The target is a signal transducing protein from Bacteroidota.

Target sequence: MRDWQSVFKDNREYRALIVKEVLEDLDMQPVIVNKKVSAYGFGNFEIFVAPDQVIRAIKIIKEEIKFE

Starting nanobody (VHH), numbered sequentially rather than by an antibody scheme: QVQLQESGGGLVQAGGSLRLSCAASERISSFGALGWFRQGPGKEREFAAAIRTRGGSTYYADSVKGRFTISRDNDKNTVYLQMNSLKPDDTAVYYCAASRYPLRDIVHLPEAYSYWGQGTQVTVSS

The two are predicted to dock like this:
């Protein structure tokens, strides 16, 4: 995962999974990474994409995914 | 504002059938997935069935697979749950739910759905 960048983070796994599935549907290769501190559940789930997909992924997340 | 309205619940004998309807205030194609959840007495809400609007893939909980069929009628903005071979354990309030997003691995998670109906009671007597 060298040079892959985080394009989304949220402490709620289901939100990160929605992002992952939306990006996969558009033929991207997102990876979900659990970055929580195990003892207390602090931290986030993050979605990483390859460098050439970062700009597109950020645009899709901003424009097509609205939680709440 | 999105509204989902369930209908078709009622009292039925074990072995019987019911068809639930969920009428949406928007076109079905404006959602990525629609589904049915149920909550029995003293139990947590659980997944029953879902359909993806793109491609039409269907998903079922193991407890209903083979007995329940989810379907849709795009012209009527309605999703159906055909429930056959009903058992007393199927007694529950059934909720229609919808998500803007296409769901796959998380189609069974209530948190993935933003819109909910008020529910319709199904009671299966022995």
């Amino acid at each position: 995962m060298r040079d892959w960048q985080s394009v989304f983070k949220d402490n709620r796994e289901y939100r990160a999974l929605i992002v992952k599935e939306v990006l996969e549907d558009l033929d991207m290769q997102p990876v979900i990474v659990n970055k929580k501190v195990s003892a207390y559940g602090f931290g986030n789930f993050e979605i990483f994409v390859a460098p050439d997909q970062v700009i597109r992924a950020i645009k899709i997340i901003k424009e097509e995914i609205k939680f709440e | 504002q999105v509204q989902l309205q369930e209908s078709g619940g009622g009292l039925v004998q074990a072995g019987g059938s019911l068809r639930l309807s969920c009428a949406a205030s928007e076109r079905i194609s404006s959602f990525g997935a629609l589904g049915w959840f149920r909550q029995g007495p003293g139990k947590e809400r659980e997944f029953a069935a879902a359909i993806r609007t793109r491609g039409g893939s269907t998903y079922y909980a193991d407890s209903v697979k083979g007995r329940f069929t989810i379907s849709r009628d795009n012209d009527k903005n309605t999703v159906y749950l055909q429930m056959n071979s009903l058992k007393p354990d199927d007694t529950a309030v059934y909720y229609c739910a919808a998500s803007r997003y296409p769901l796959r691995d998380i189609v069974h998670l209530p948190e993935a759905y933003s819109y909910w109906g008020q529910g319709t009671q199904v009671t299966v007597s022995s």

Every structure and binding outcome described here is a computational prediction, not a measurement.

Step 1 applies Y101G/I106T/A112V to the starting nanobody, which serves as the template, meaning the best design so far. The variant underperforms in silico. All three positions lie in CDR3. In the template, Y101 rests against target I18, V22 and I65 and hydrogen bonds to the backbone of target K66, I106 sits against target L17 and I18, and A112 grazes target Y14 and I18. The variant has no reliable predicted placement. Removing the aromatic ring and making position 106 smaller and more polar plausibly costs hydrophobic packing, but the three effects cannot be separated.

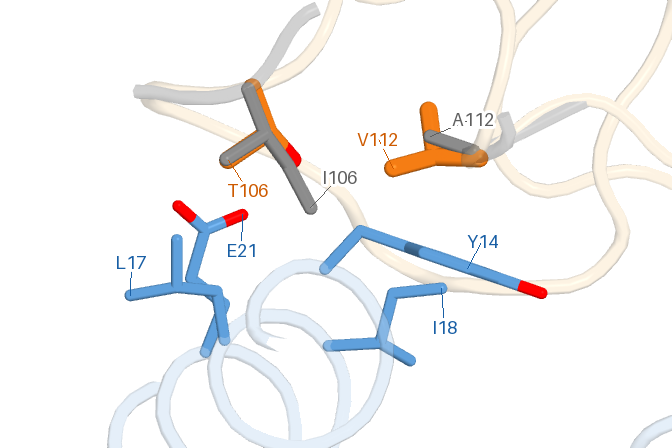
I106T and A112V laid onto the template's pose near target Y14, L17, I18 and E21, with old side chains gray, new ones orange and target residues blue. Dashes in these pictures mark polar contacts in a single prediction; the text follows the consensus of the predictions, so the two can differ.

Step 2, R54H/Y101I/L103Y, is predicted to diminish binding. In the template, R54 of CDR2 only brushes target D25, and L103 of CDR3 lightly touches target I18 and E21. The new complex is too uncertain to read. Isoleucine keeps position 101 hydrophobic but lacks tyrosine's ring and hydroxyl, which may matter, as may the added bulk at 103. The template stays.

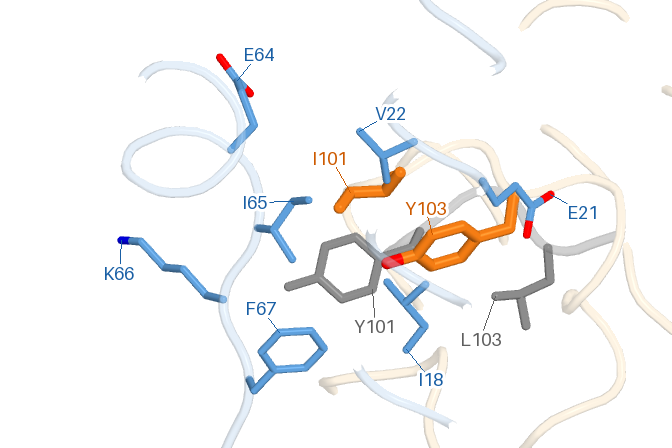
Y101I and L103Y with target I18, E21, V22, E64, I65, K66 and F67.

Step 3 makes the single CDR3 substitution D105R, and predicted binding is about the same. D105 forms a backbone hydrogen bond to target E21 while holding its negative charge near that glutamate. R105 keeps the bond and gains a salt bridge to target E24, but approaches the positive target K20. The new repulsion may offset the gains, and the substitution is not adopted.

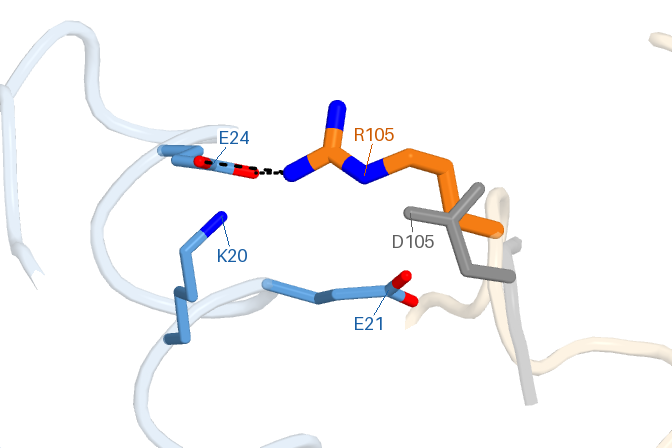
D105R beside target K20, E21 and E24.

In step 4, Y101S gives what is expected to be a weaker binder, so it is dropped. No dependable binding geometry emerges. Serine retains a hydroxyl but is probably too short to cover target I18, V22 and I65 or to reach the K66 backbone. Because this substitution comes alone, it is direct evidence that the predicted interface relies on the tyrosine.

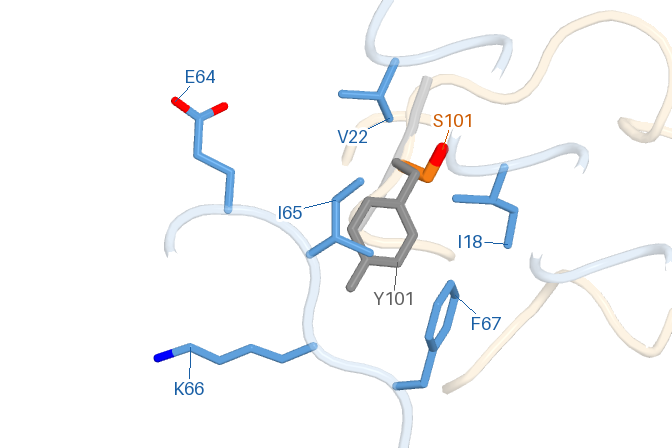
Y101S laid onto the template's pose, with target I18, V22, E64, I65, K66 and F67.

Step 5 introduces L103I/R104K/D105E in CDR3 and outperforms the template in silico. I103 touches target I18 and E21 as lightly as leucine does. Positions 104 and 105 keep their backbone hydrogen bonds to target E21, but the salt bridge from 104 to target E24 is lost, and E105 still puts like charges together. The visible gain is at the unchanged binder P102, which now settles against target D25. A small adjustment of the loop may be responsible, though no single substitution can be credited. This variant becomes the template.

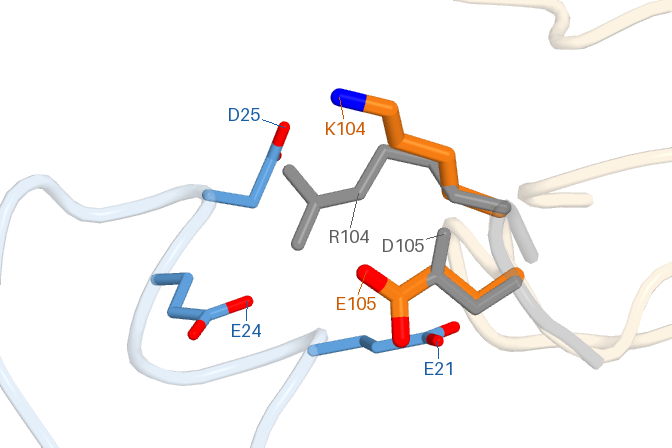
R104K and D105E near target E21, E24 and D25.

Step 6, Y101N/P102G/A112G, is predicted to diminish binding sharply. In the template, Y101 covers its hydrophobic patch, P102 lies against target V22 and D25, and A112 skims target I18. The variant cannot be placed with confidence and is discarded. Each substitution removes nonpolar surface, and the glycines may also loosen CDR3, especially where one replaces a rigid proline.

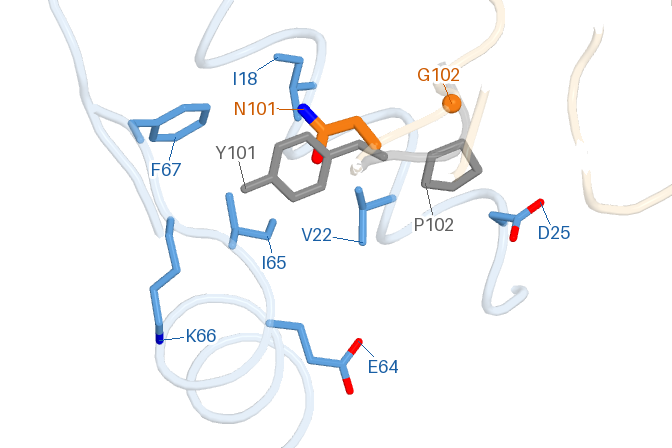
Y101N and P102G laid onto the template's pose, with target I18, V22, D25, I65 and K66 among the residues drawn.

With R52Q/E105Q/S114Y, step 7 yields what is expected to be a much weaker binder. Glutamine at CDR2 position 52 cannot keep the salt bridge to target D25. The hydrogen bond from binder 105 to target E21 uses the backbone and could in principle survive, while S114 in CDR3 has no stable target contact to lose. Without a trustworthy model of the new complex, the cause remains open. The template is unchanged.

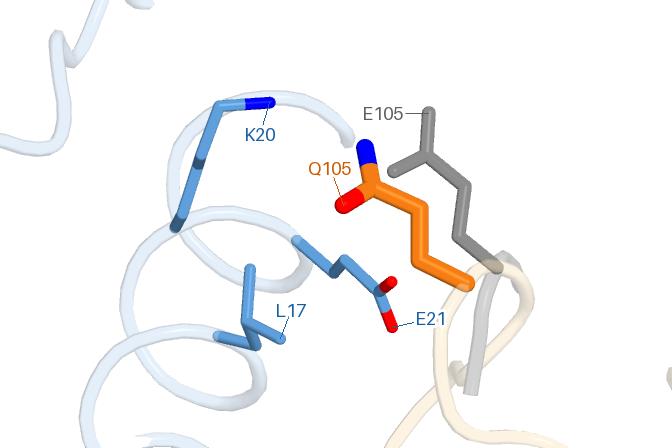
E105Q with target L17, K20 and E21.

Step 8 tests R52P alone, which performs on a par with the template in silico and is not carried forward. The salt bridge to target D25 disappears, and proline makes no lasting contact in its place. That bridge therefore seems dispensable here, so its loss alone is unlikely to explain step 7. Salt bridges exposed to water often contribute little, since both partners are already well solvated when apart.

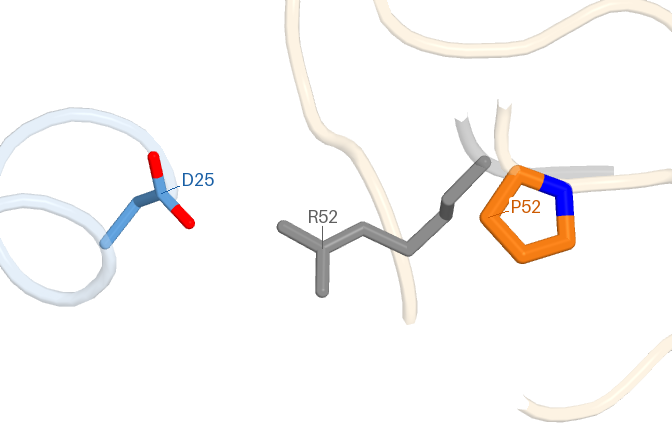
R52P and target D25.

Step 9, E111Q, leaves predicted binding essentially unchanged, and the template keeps E111. Glutamate and glutamine at this CDR3 position both lean on target Y14. They have nearly the same shape, which suggests that the contact depends more on side-chain packing than on negative charge.

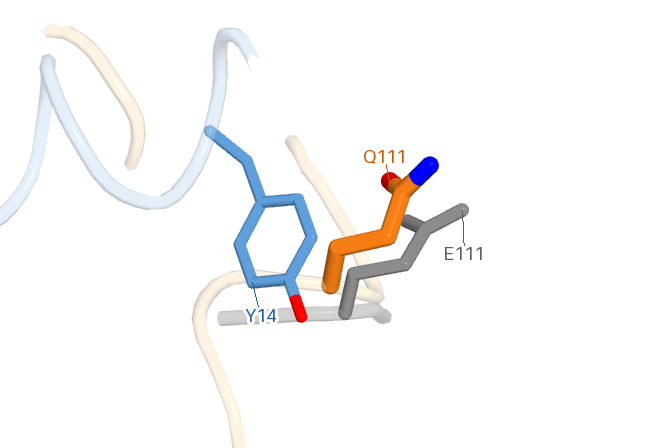
E111Q next to target Y14.

Step 10 combines Y101I/I103K/E105N and underperforms by a wide margin in silico. The substitutions remove the tyrosine that spans target I18, V22 and I65, put a charge where I103 grazes target I18 and E21, and shorten the side chain at 105. No convincing arrangement of the complex is found, and the variant is set aside. The result fits the earlier replacements of Y101, although the other substitutions may add to the loss.

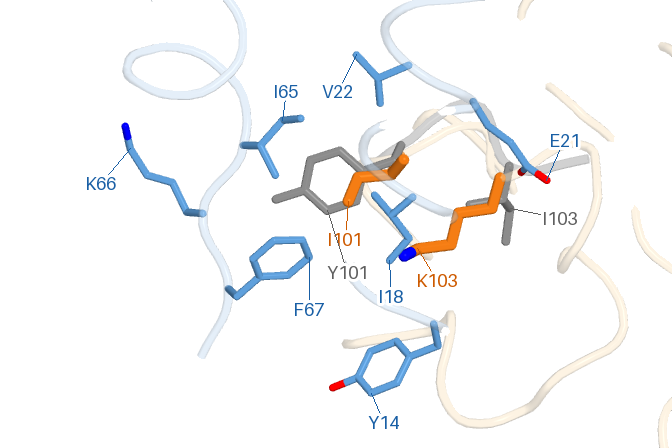
Y101I and I103K laid onto the template's pose, with target Y14, I18, E21, V22, I65, K66 and F67.

In step 11, the CDR3 substitution L109M is predicted to boost binding. Leucine only just reaches target Y14, whereas methionine nestles against both Y14 and L17 on the target helix. Its longer, unbranched side chain probably extends onto nonpolar surface that leucine cannot cover. The gain belongs to this substitution alone, and M109 enters the template.

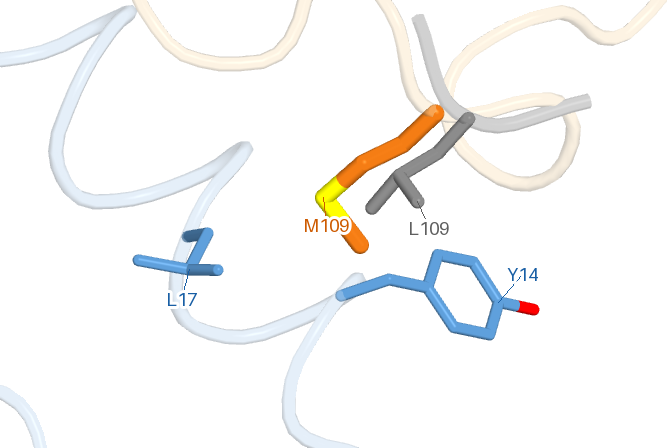
L109M with target Y14 and L17.

Step 12 brings T53S/E105R/A112V, and the result is expected to be a much stronger binder. Neither threonine nor serine at CDR2 position 53 holds a contact with the target. R105 preserves the backbone hydrogen bond to target E21 and removes the negative charge beside it, though it sits near the like-charged target K20. V112 turns alanine's glancing touch on target I18 into real packing.

Better hydrophobic coverage and relief of repulsion on an acidic surface are both plausible reasons, but neither is isolated, and arginine at 105 makes little difference in the background of step 3. A112V also appears in the unfavorable combination of step 1, a reminder that a group's outcome need not describe each member. All three substitutions join the template.

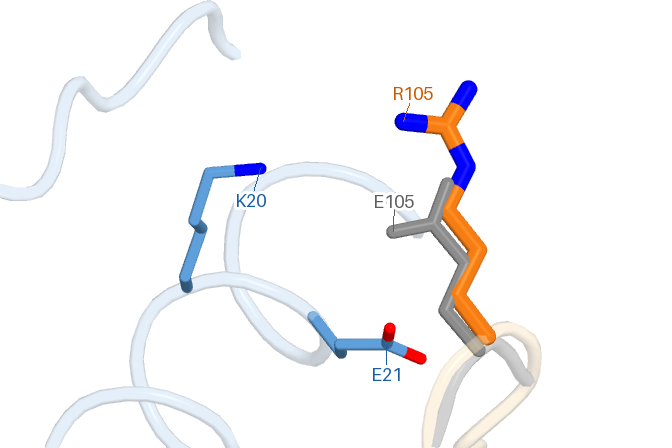
E105R near target K20 and E21.

Step 13, the reversion K104R, neither boosts nor diminishes predicted binding appreciably. Both residues hydrogen bond to target E21 through the backbone, and the starting design's salt bridge to target E24 does not return. The two basic side chains appear interchangeable here, and K104 stays.

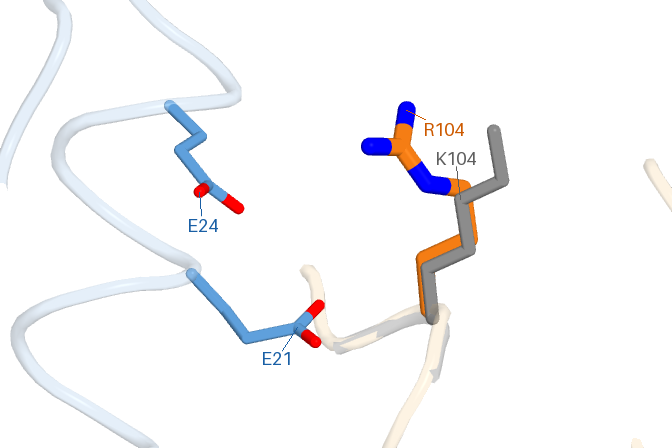
K104R with target E21 and E24.

Step 14 makes I103L/K104R/R105G, which underperforms in silico and is not kept. Position 103 still brushes target E21, and the backbone hydrogen bonds from 104 and 105 persist. Glycine even removes the like charge near target K20, so the contacts do not explain the decline. Since K104R alone is neutral, suspicion falls on the other substitutions: glycine may make the loop too flexible, or the beta-branched isoleucine may support its shape better than leucine.

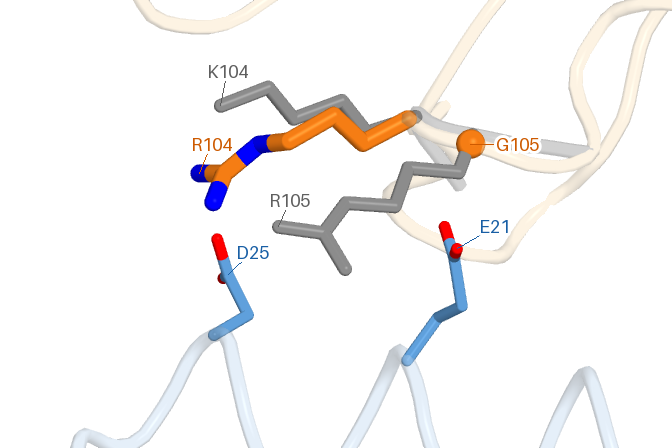
R105G and K104R with target E21 and D25.

For step 15, R52L/I106E/M109D, the prediction is a large loss of binding. In the template, I106 lies across target L17, I18 and E21, M109 covers target Y14 and L17, and R52 pairs with target D25. The variant has no well-defined position on the target and is rejected. Given the tolerance of R52P, the likelier cause is the new carboxylates, which would face hydrophobic surface and, at 106, the negative charge of target E21.

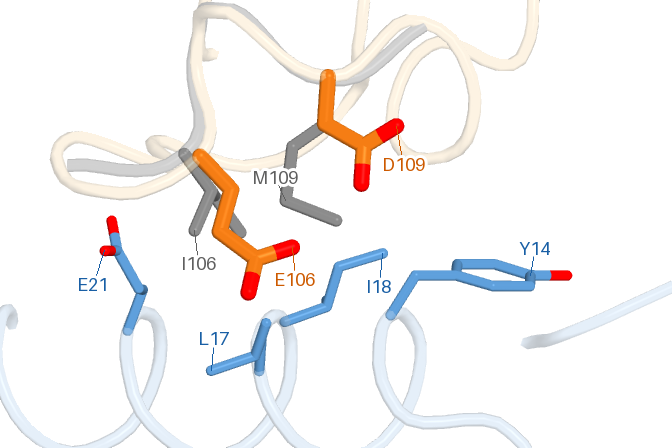
I106E and M109D laid onto the template's pose, with target Y14, L17, I18 and E21.

Step 16, K104E/R105H/E111W, heavily underperforms the template in silico. The template's K104 and R105 bond through their backbones to target E21, and its E111 rests on target Y14, but the variant's contacts cannot be assigned reliably. Losing positive charge and adding an acid near target E21, E24 and D25 may be unfavorable, and tryptophan may be too bulky at 111. These possibilities are not separated, and the template stands.

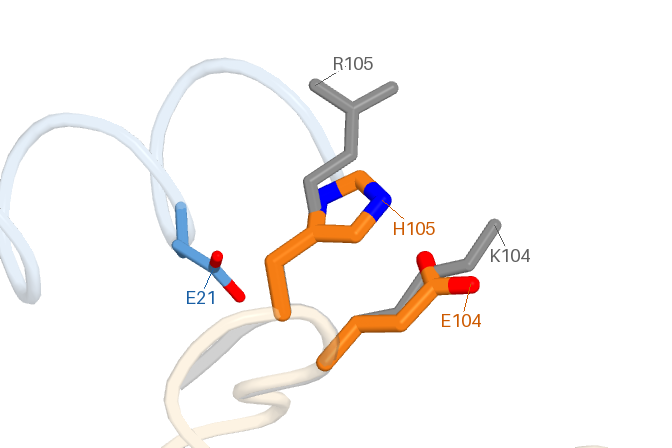
R105H and K104E laid onto the template's pose beside target E21.

The best design overall is the template from step 12, which differs from the start by T53S/L103I/R104K/D105R/L109M/A112V. It is expected to be a much stronger binder than the starting nanobody, and its interface is predicted with confidence.

Final sequence: QVQLQESGGGLVQAGGSLRLSCAASERISSFGALGWFRQGPGKEREFAAAIRSRGGSTYYADSVKGRFTISRDNDKNTVYLQMNSLKPDDTAVYYCAASRYPIKRIVHMPEVYSYWGQGTQVTVSS

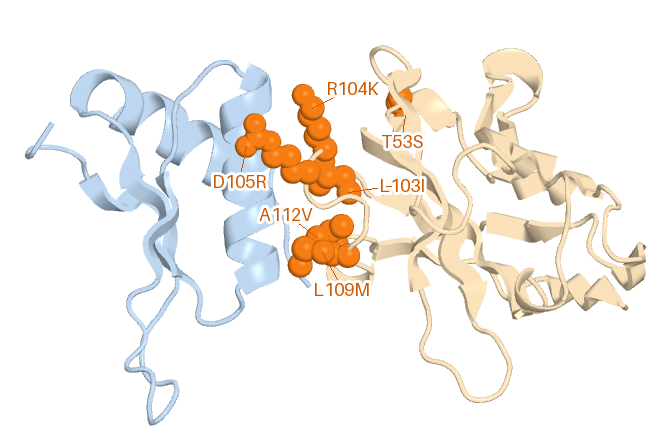
The whole final complex, with the target pale blue, the binder pale orange and the side chains that differ from the start as orange spheres.

The predictions favor a binder whose CDR3 covers the hydrophobic face of the target helix formed by Y14, L17, I18 and V22. They favor tyrosine at binder position 101, where it spans target I18, V22 and I65 and bonds to the K66 backbone; every variant without it underperforms in silico. Nonpolar binder side chains complete the cover: P102 on target V22 and D25, I106 on target L17, I18 and E21, M109 on target Y14 and L17, and V112 on target I18. Of these, only methionine at 109 has its benefit shown in isolation. At binder 111, glutamate or glutamine serves against target Y14.

Along the acidic edge of the helix, the favored design holds target E21 through the backbone of binder positions 104 and 105, with lysine or arginine at 104 and arginine at 105. Binder R52 and R54 form salt bridges to target D25, although the one from R52 appears dispensable. The predictions argue against replacing Y101 and, less directly because the substitutions come in groups, against acids at 104, 106 or 109, glycines in the contacting stretch of CDR3, and bulky aromatics at 103 or 111.